Substitutions in a minibinder against a Flammeovirga lipocalin-like protein

The target was a lipocalin-like domain-containing protein from Flammeovirga.

Target sequence: MKTITKIIGLFSLSLGFMMLLSTESMAQDLEKRKSILISKDWTITDVKREKLSKQETYALDEGNTLHFSIDKKFGFKNNTNEYLAGKWIMGSKKELLLTHGKGDGSSDTASSRFKIVSISETRIILKKLDKPKGKFVLQ

Starting minibinder sequence: SEEVKRYAGASVDELRELVKQSSNDDLIMEIIIFNIMLLEAAGKEEDDEKIDKLFFLLLDVNRRDLKSDPEVNGGGFRKINQ

Computed backbone of the complex, before any changes:
């Protein structure tokens, strides 16, 4: 009885350590992705949108430069002007969440959920998970 | 933080109630993200629906946080420079 209880206890502790280590590794990966995102201005060099999609946001137009700040704000710059667009949040599973104004003068907001398909110091590929769907290359 | 760990394993309903009761959006988002990471680390397919609900809750909190920030404002895009 005591020996079986000790074995079950050690097994439970090992599982707890493995989950804790996995969570810490995920947190380190998350912080690295955040650090890359805020490290520079990102130019949208390619956009592939679902053709039947209603046009949504002008911040994600090809040629715009995105800036993500450590205080969770993001903006964009076109050829002429720079704008504060909204706020970003990065969750686990390599997702980026954006909330922002619609850019049409209304008080309405939009939210977008992206999968980070790949991310490096030179290139980010985003796949928009909600409609209108699209793929975005940032450099 | 110790506050974030206190909500480890919280249900969706408990976290919805926390969102209603508190205006500390940064802390609430940390708590929600931590719970998503715990569920992802456990890797149970049965938790996928809970994870999705928590991501939608996270979006709701982020939207509330946006509307409460006078610099960002939930309206159109705010011009910063020429």
């Amino acid at each position: 009885m005591k020996t079986i209880t000790k074995i079950i206890g050690l097994f439970s502790l090992s599982l707890g350590f493995m989950m804790l280590l996995s969570t810490e590794s995920m947190a380190q990966d998350l912080e690295k992705r955040k650090s890359i995102l805020i490290s520079k201005d990102w130019t949208i060099t390619d956009v592939k949108r679902e053709k039947l999609s209603k046009q949504e946001t002008y911040a994600l137009d090809e040629g715009n430069t995105l800036h993500f700040s450590i205080d969770k704000k993001f903006g964009f710059k076109n050829n002429t002007n720079e704008y504060l667009a909204g706020k970003w949040i990065m969750g686990s599973k390599k997702e980026l969440l954006l909330t922002h104004g619609k850019g049409d003068g209304s008080s309405d907001t939009a939210s977008s959920r992206f999968k980070i398909v790949s991310i490096s110091e030179t290139r980010i590929i985003l796949k928009k998970l909600d409609k209108p769907k699209g793929k975005f290359v940032l450099q | 933080s110790e506050e974030v760990k206190r909500y480890a394993g919280a249900s969706v309903d408990e976290l919805r109630e926390l969102v209603k009761q508190s205006s500390n959006d940064d802390l609430i988002m940390e708590i929600i993200i931590f719970n998503i990471m715990l569920l992802e680390a456990a890797g149970k397919e049965e938790d996928d629906e809970k994870i999705d609900k928590l991501f939608f809750l996270l979006l709701d909190v982020n939207r509330r946080d946006l509307k409460s920030d006078p610099e960002v404002n939930g309206g159109g895009f705010r011009k910063i420079n020429q």

All structures and binding effects described here were computed, and none was checked by experiment.

The first mutant changed binder Ile33 to Trp in helix 3 and Arg63 to Met in helix 4. Ile33 had grazed target Leu30, Ile89 and Met90, while Arg63 had hydrogen-bonded to target Thr109 and Ser111. In the prediction, the pair appeared to compromise binding severely. No reliable complex emerged, so the bulk of tryptophan and the loss of hydrogen bonds were both possible causes. The starting design remained the parent sequence.

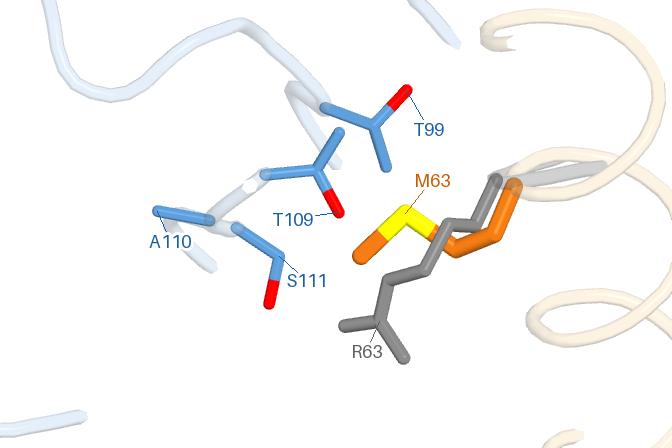
Binder Arg63 to Met, with the old side chain gray, the new one orange, and target Thr99, Thr109, Ala110 and Ser111 blue. In every panel, a dashed line is a polar contact in that particular model; the text goes by what most predictions agree on, which may be fewer bonds.

Binder Arg63 to His then altered only the partner of target Thr109 and Ser111. Introduced into the parent sequence, it produced a predicted loss in binding and was dropped. Histidine kept a hydrogen bond to target Thr109 and lay against Thr99 and Ala110, but was probably too short to bond with Ser111. Salt bridges from binder Asp26 to target Lys72 and from binder Asp52 to target Arg113 also disappeared.

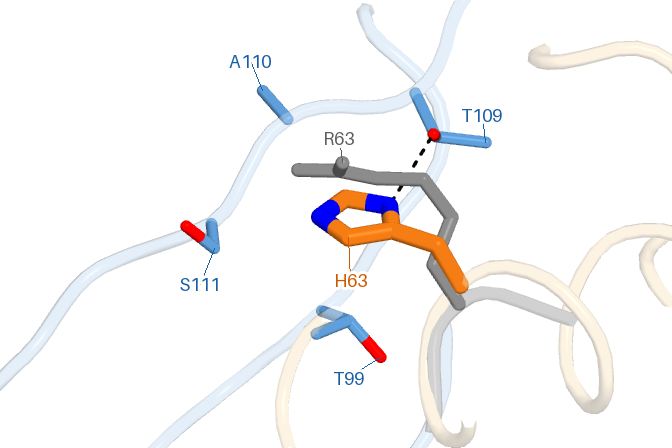
Binder Arg63 to His beside target Thr99, Thr109, Ala110 and Ser111.

The next mutant combined Ala41 to Asp in helix 3 with Asp65 to Leu in helix 4. The alanine had lightly touched target Met19, Ser22, Thr23 and Met26, and the aspartate had formed salt bridges with target Lys72 and Lys87. Predicted binding was greatly diminished, and the binder could not be placed with confidence. Putting a charge beside methionines and removing one beside lysines could each have been costly.

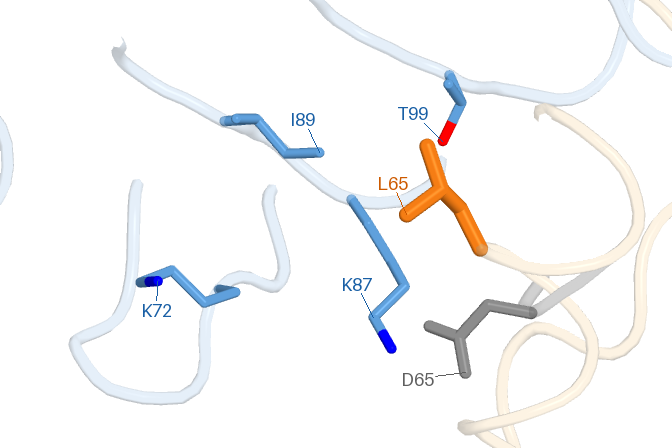
Binder Asp65 to Leu beside target Lys72, Lys87, Ile89 and Thr99.

Arg63 to His returned together with Phe55 to Arg, also in helix 4. Binder Phe55 had rested on target Gly91, Glu95, Leu97 and Arg113, and Arg63 had bonded to target Thr109 and Ser111. This mutant's modeled grip was about as tight as before, and the parent sequence stayed. Histidine repeated its earlier contacts, Arg55 only brushed target Lys93, and binder Phe34 gained a contact with target Thr23. Since His63 alone had been harmful, Arg55 may have compensated, though its contacts did not show how.

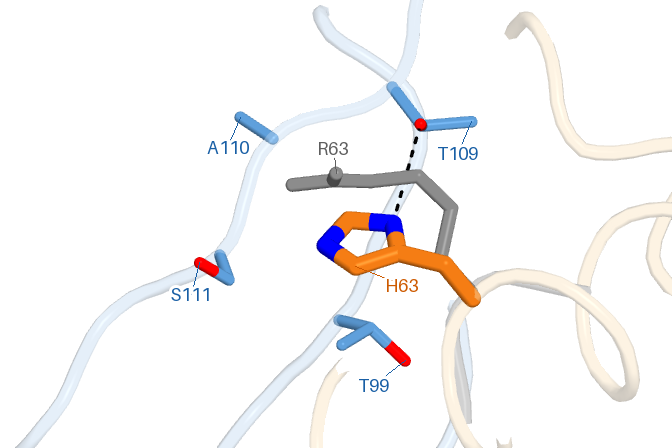
Binder Arg63 to His in the double mutant, with target Thr99, Thr109, Ala110 and Ser111.

Leu58 to Phe in helix 4 came with Asp69 to Ser in the binder's C-terminal loop. The leucine had sat against target Ile89 and Leu97, and the aspartate had paired with target Lys73 and Lys87. The substitutions were predicted to leave the binder far less able to bind. With no dependable structure, crowding by the ring could not be separated from the loss of the salt bridges.

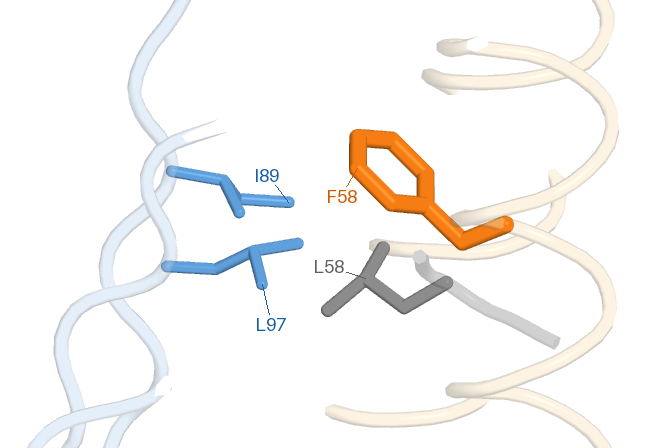
Binder Leu58 to Phe beside target Ile89 and Leu97.

In helix 3, Ile36 to Tyr was paired with Met37 to Asn. Ile36 had just reached target Ser92, whereas Met37 had leaned on target Met26, Ala27 and Ser92. The mutant was expected to lose much of its affinity, and no convincing bound arrangement was found. Tyrosine may have been too large, or asparagine too short to replace the methionine's packing.

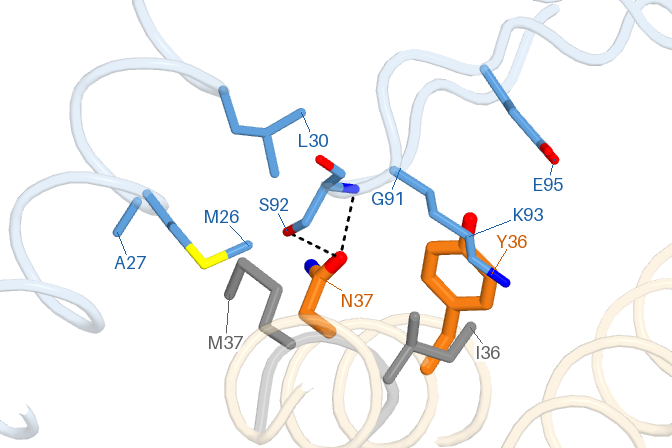
Binder Met37 to Asn and Ile36 to Tyr near target Met26, Ala27, Leu30 and Ser92.

Another mutant changed binder Leu66 to Ile in helix 4 and Asn81 to Leu in the loop. The leucine had covered target Gly86, Thr99, His100 and Thr109, and the asparagine had hydrogen-bonded to target Glu82. As modeled, the pair appeared to compromise binding badly, leaving the binder's position uncertain. A beta-branched residue in the helix and a missing polar contact were both plausible causes.

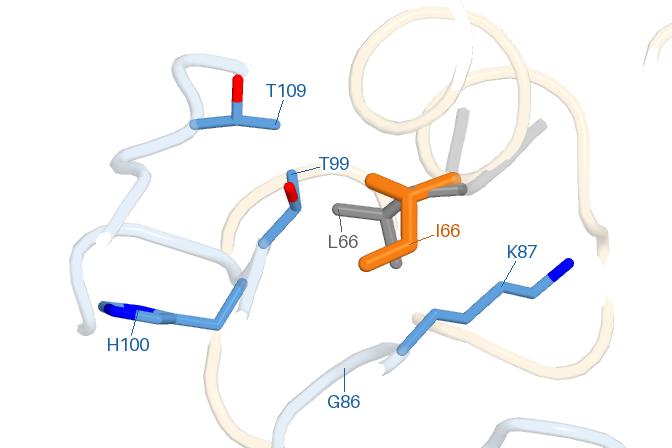
Binder Leu66 to Ile among target Gly86, Lys87, Thr99, His100 and Thr109.

Leu38 to Ile in helix 3 was combined with Phe77 to Tyr in the loop. Leu38 had skimmed target Met19 and Thr23, while Phe77 had nestled among target Tyr58, Phe76, Tyr83, Ala85, Gly101 and Gly103. Introduced together, they produced a predicted gain in binding, and this mutant became the parent sequence. Ile38 stayed peripheral. Tyr77 kept most of the ring's packing, traded target Tyr58 for Lys102, and hydrogen-bonded to the backbone of target Gly101. A hydroxyl reaching backbone at the pocket's rim was an attractive explanation, but neither substitution was tested alone.

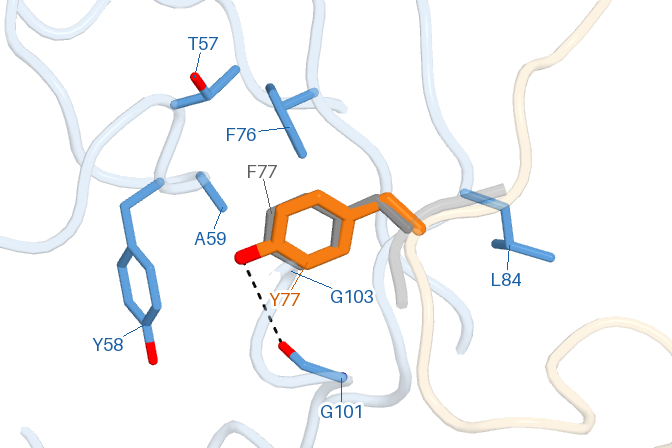
Binder Phe77 to Tyr with target Tyr58, Ala59, Phe76, Gly101 and Gly103.

Gln82 to Leu replaced the binder's C-terminal residue, which had hydrogen-bonded to target Glu82. Computed binding was sharply diminished. Leucine found no lasting partner, and farther away binder Asp52 lost its salt bridge to target Arg113 and binder Ile33 its contact with target Ile89. The polar end may have helped seat the loop, although the distant changes had no obvious explanation.

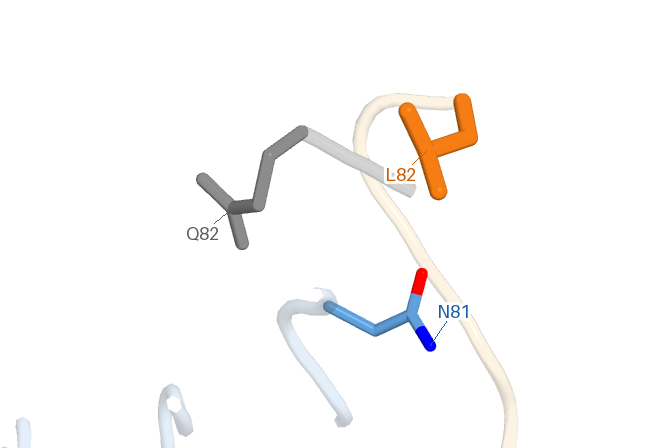
Binder Gln82 to Leu near target Asn81, with the old binder laid onto the new pose.

Glu40 to Gln in helix 3 accompanied Lys79 to Asn in the loop. The glutamate had touched target Met26 and hydrogen-bonded to Ser92, and the lysine had bonded to target Asn81 while lying along Tyr83. The predicted grip was far looser than before, with no trustworthy complex to inspect. Both substitutions removed a charge and one also shortened the side chain, any of which might have mattered.

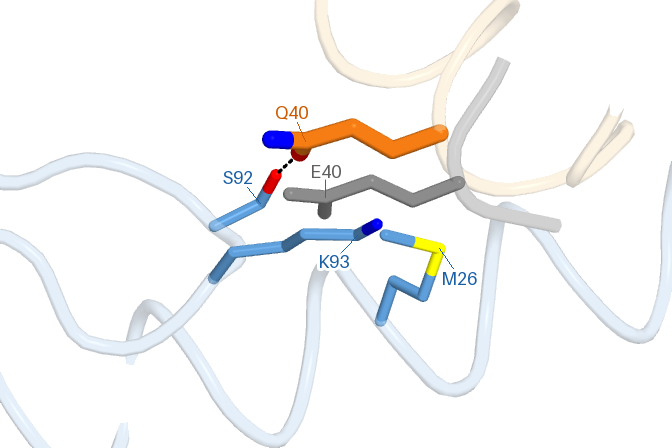
Binder Glu40 to Gln beside target Met26, Ser92 and Lys93.

Asp52 to Pro and Phe55 to Glu both fell in helix 4. Asp52 had paired with target Arg113, and Phe55 in this parent sequence had contacted target Gly91 and Glu95. The mutant was predicted to be less able to bind. Glu55 formed a salt bridge with target Lys93, but Pro52 held no stable contact and binder Leu58 came away from target Leu97. The new ion pair apparently did not repay these losses, and proline may also have disturbed the helix.

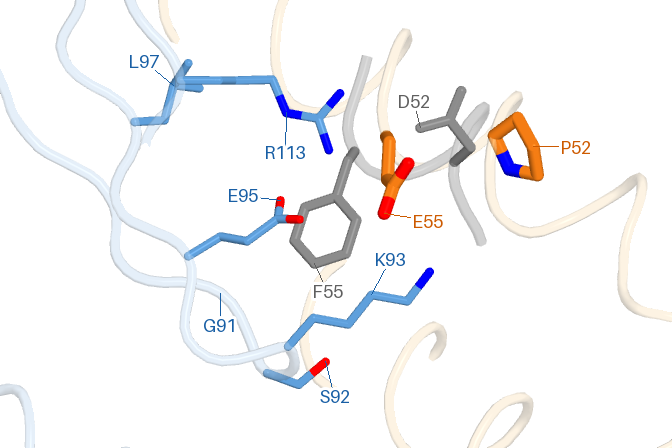
Binder Phe55 to Glu and Asp52 to Pro with target Gly91, Lys93, Glu95, Leu97 and Arg113.

Asn62 to Leu changed a helix 4 residue that had touched target Ile89 and hydrogen-bonded to target Thr99 and the Lys87 backbone. The mutant was expected to gain a great deal of affinity, and it became the parent sequence. Leucine spread across target Lys87, Trp88, Ile89, Leu97 and Thr99, and binder Phe55 regained target Leu97. This patch of the target's strands offered mostly nonpolar surface, so burying a hydrophobic side chain was probably worth more than the hydrogen bonds of an amide that first had to shed water.

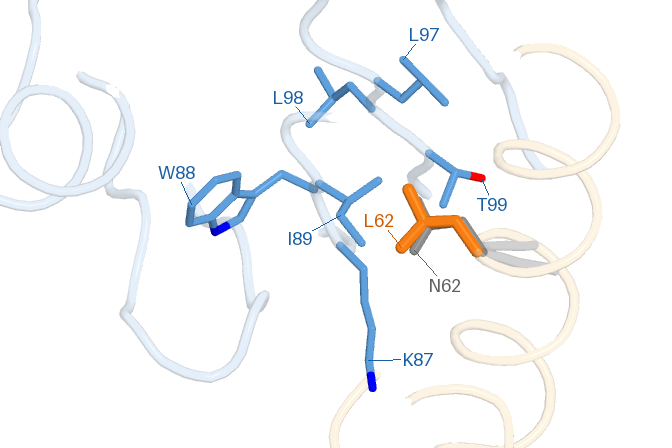
Binder Asn62 to Leu against target Lys87, Trp88, Ile89, Leu97 and Thr99.

Phe55 to Met was next tried with Tyr77 to Ile. The phenylalanine had lain on target Gly91, Glu95, Leu97 and Arg113, and the tyrosine among target Tyr58, Phe76, Tyr83, Ala85, Lys102 and Gly103. In the calculation, the pair appeared to compromise binding heavily, and no well-defined complex formed. Removing two rings at once may have left too little packing, or isoleucine may have fitted the pocket poorly.

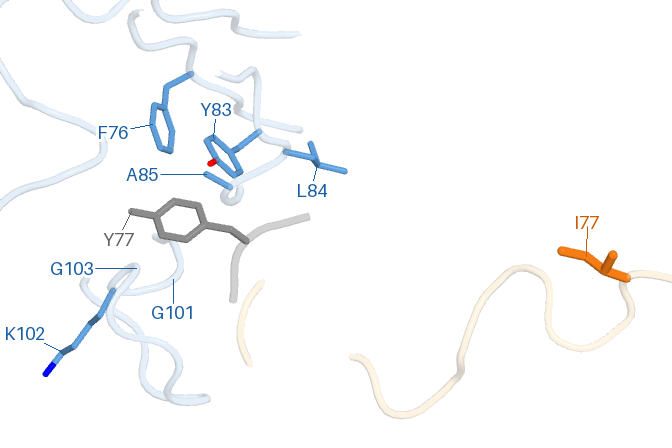
Binder Tyr77 to Ile, laid onto the earlier design's pose, with target Phe76, Tyr83, Ala85, Lys102 and Gly103.

Tyr77 to Leu changed only the binder residue in that pocket, beside target Phe76 and Tyr83. Introduced into the parent sequence, it produced essentially no net change in predicted binding, and tyrosine was retained. Leucine still reached target Phe76, Tyr83, Ala85, Gly101 and Gly103. This suggested that hydrophobic filling was sufficient here, with neither the ring nor its hydroxyl essential.

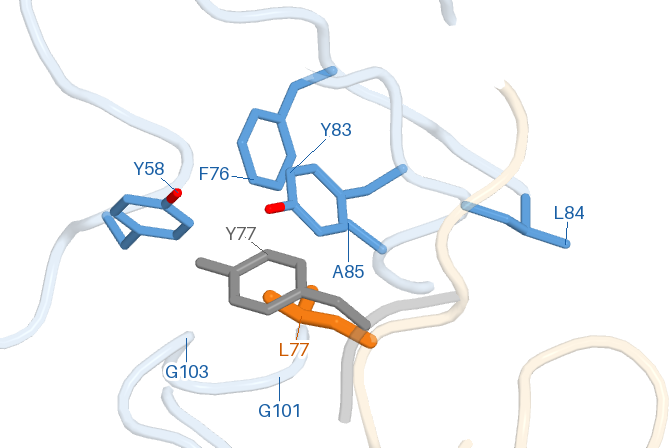
Binder Tyr77 to Leu with target Phe76, Tyr83, Ala85, Gly101 and Gly103.

Leu62 to Phe and Leu66 to Gln lay a turn apart in helix 4. Leu62 had covered the patch around target Ile89 and Leu97, and Leu66 had touched target Gly86, Lys87, Thr99, His100 and Thr109. Modeled binding was roughly preserved, and the parent sequence stayed. Phe62 kept the leucine's partners and added target Leu98, while Gln66 retained only target Thr99 and Thr109. Position 62 seemed to have room for a ring, though opposing effects might have cancelled.

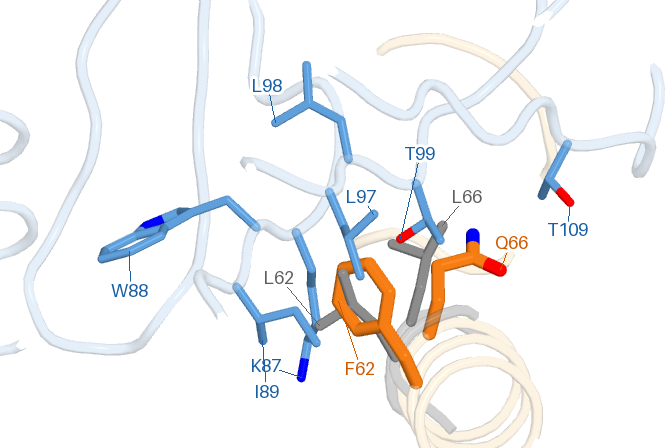
Binder Leu62 to Phe and Leu66 to Gln with target Lys87, Ile89, Leu97, Leu98, Thr99 and Thr109.

Leu58 to Ser with Leu62 to Ile altered two binder leucines that had shared target Ile89 and Leu97. The computed grip was much looser than before, and the model settled on no credible placement. Serine probably left that nonpolar surface poorly covered, though the different branching of isoleucine could have contributed.

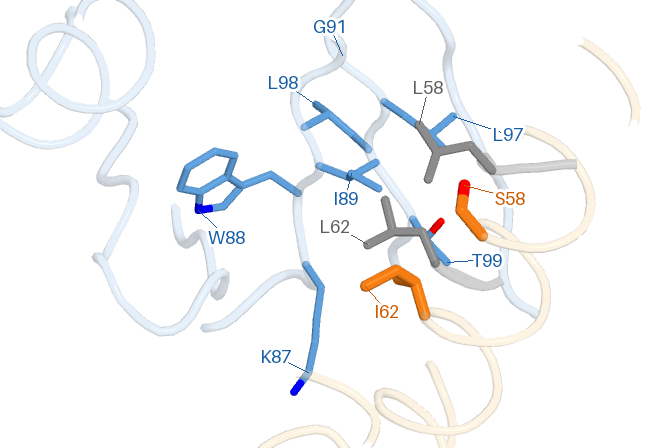
Binder Leu62 to Ile and Leu58 to Ser with target Lys87, Trp88, Ile89, Leu97 and Thr99.

Met37 to Gln was combined with Leu66 to Arg. The methionine had contacted target Met26 and Ala27, and the leucine target Gly86, Lys87, Thr99, His100 and Thr109. The pair was predicted to leave the binder better able to bind, and both entered the parent sequence. Gln37 kept the packing and added a hydrogen bond to the backbone of target Met26, while Arg66 kept the leucine's partners except Gly86. In the loop, binder Val72 gained target Gly86 and Lys87, and binder Gly75 made a backbone hydrogen bond with target Lys102. Long side chains with polar tips may have suited both sites, but the credit could not be divided.

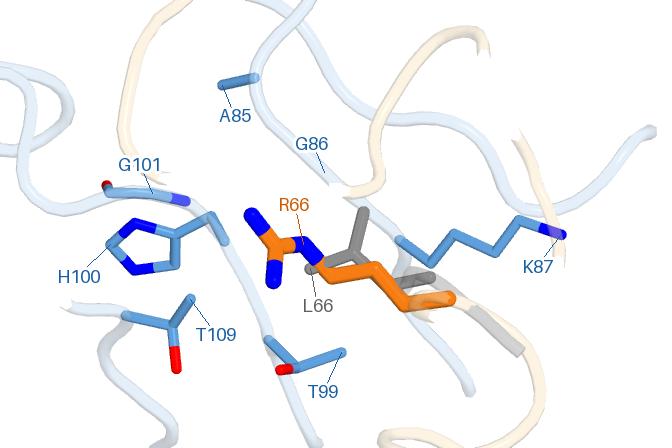
Binder Leu66 to Arg among target Gly86, Lys87, Thr99, His100 and Thr109.

Met29 to Tyr in helix 3 came with Phe55 to Ile. The methionine had rested on target Ile89, and the phenylalanine on target Gly91, Glu95, Leu97 and Arg113. The mutant was expected to suffer a large loss of affinity. Tyr29 kept target Ile89 and added Lys72, while Ile55 exchanged target Gly91 and Glu95 for Lys93. Binder Leu59 and Arg66 lost target Ser111 and Thr109 respectively, hinting that helix 4 sat less well.

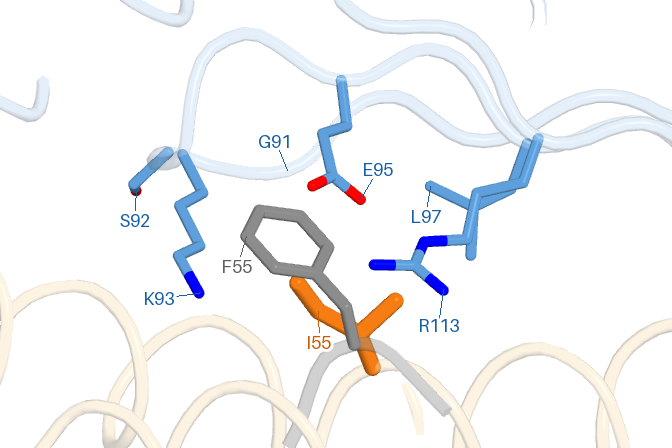
Binder Phe55 to Ile with target Gly91, Lys93, Glu95, Leu97 and Arg113.

Leu59 to Trp enlarged a helix 4 residue that had touched target Leu97 and Ser111. In the prediction it appeared to compromise binding, and it was not kept. Tryptophan retained both partners, reached target Ser112, Arg113 and Asp130, and hydrogen-bonded to the backbone of target Leu98. However, binder Phe55 lost target Leu97, so the large ring may have made its contacts at a neighbor's expense.

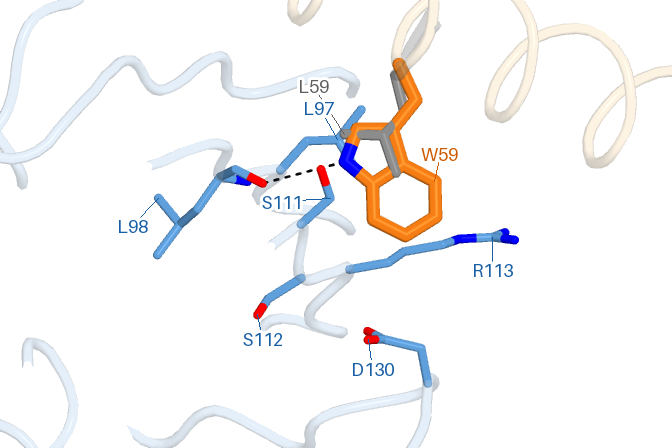
Binder Leu59 to Trp with target Leu97, Leu98, Ser111, Ser112, Arg113 and Asp130.

The best design therefore carried Met37 to Gln, Leu38 to Ile, Asn62 to Leu, Leu66 to Arg and Phe77 to Tyr. Its interface was modeled with confidence, and it was predicted to bind far better than the starting design.

Final sequence: SEEVKRYAGASVDELRELVKQSSNDDLIMEIIIFNIQILEAAGKEEDDEKIDKLFFLLLDVLRRDRKSDPEVNGGGYRKINQ

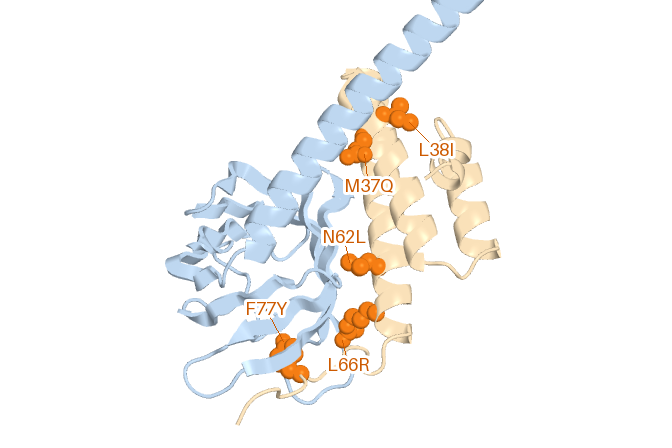
The whole final complex, with the target pale blue, the binder pale orange and the side chains that differ from the start as orange spheres.

The predictions favored a hydrophobic face on binder helix 4 against target Ile89 and Leu97. The clearest preference was for leucine over asparagine at position 62, where phenylalanine was also tolerated in a double mutant. Binder Leu58, Leu59 and Phe55 completed that face, although position 55 accepted arginine alongside His63. In the loop, tyrosine or leucine at 77 suited the pocket by target Phe76 and Tyr83, while binder Arg78 and Ile80 paired their backbones with target Leu84 and Glu82. Glutamine at 37 and arginine at 66 were favored together, and the best design kept binder Asp26, Asp65, Asp69 and Glu71 facing target Lys72, Lys73 and Lys87, with binder Asp52 facing target Arg113.

Single substitutions argued against tryptophan at binder position 59, histidine in place of Arg63 and leucine in place of Gln82. Less directly, the double mutants cautioned against resizing Leu58, adding bulky rings at 29, 33 or 36, placing isoleucine at 55, 62, 66 or 77, and removing the acidic residues that met the target's positive charges.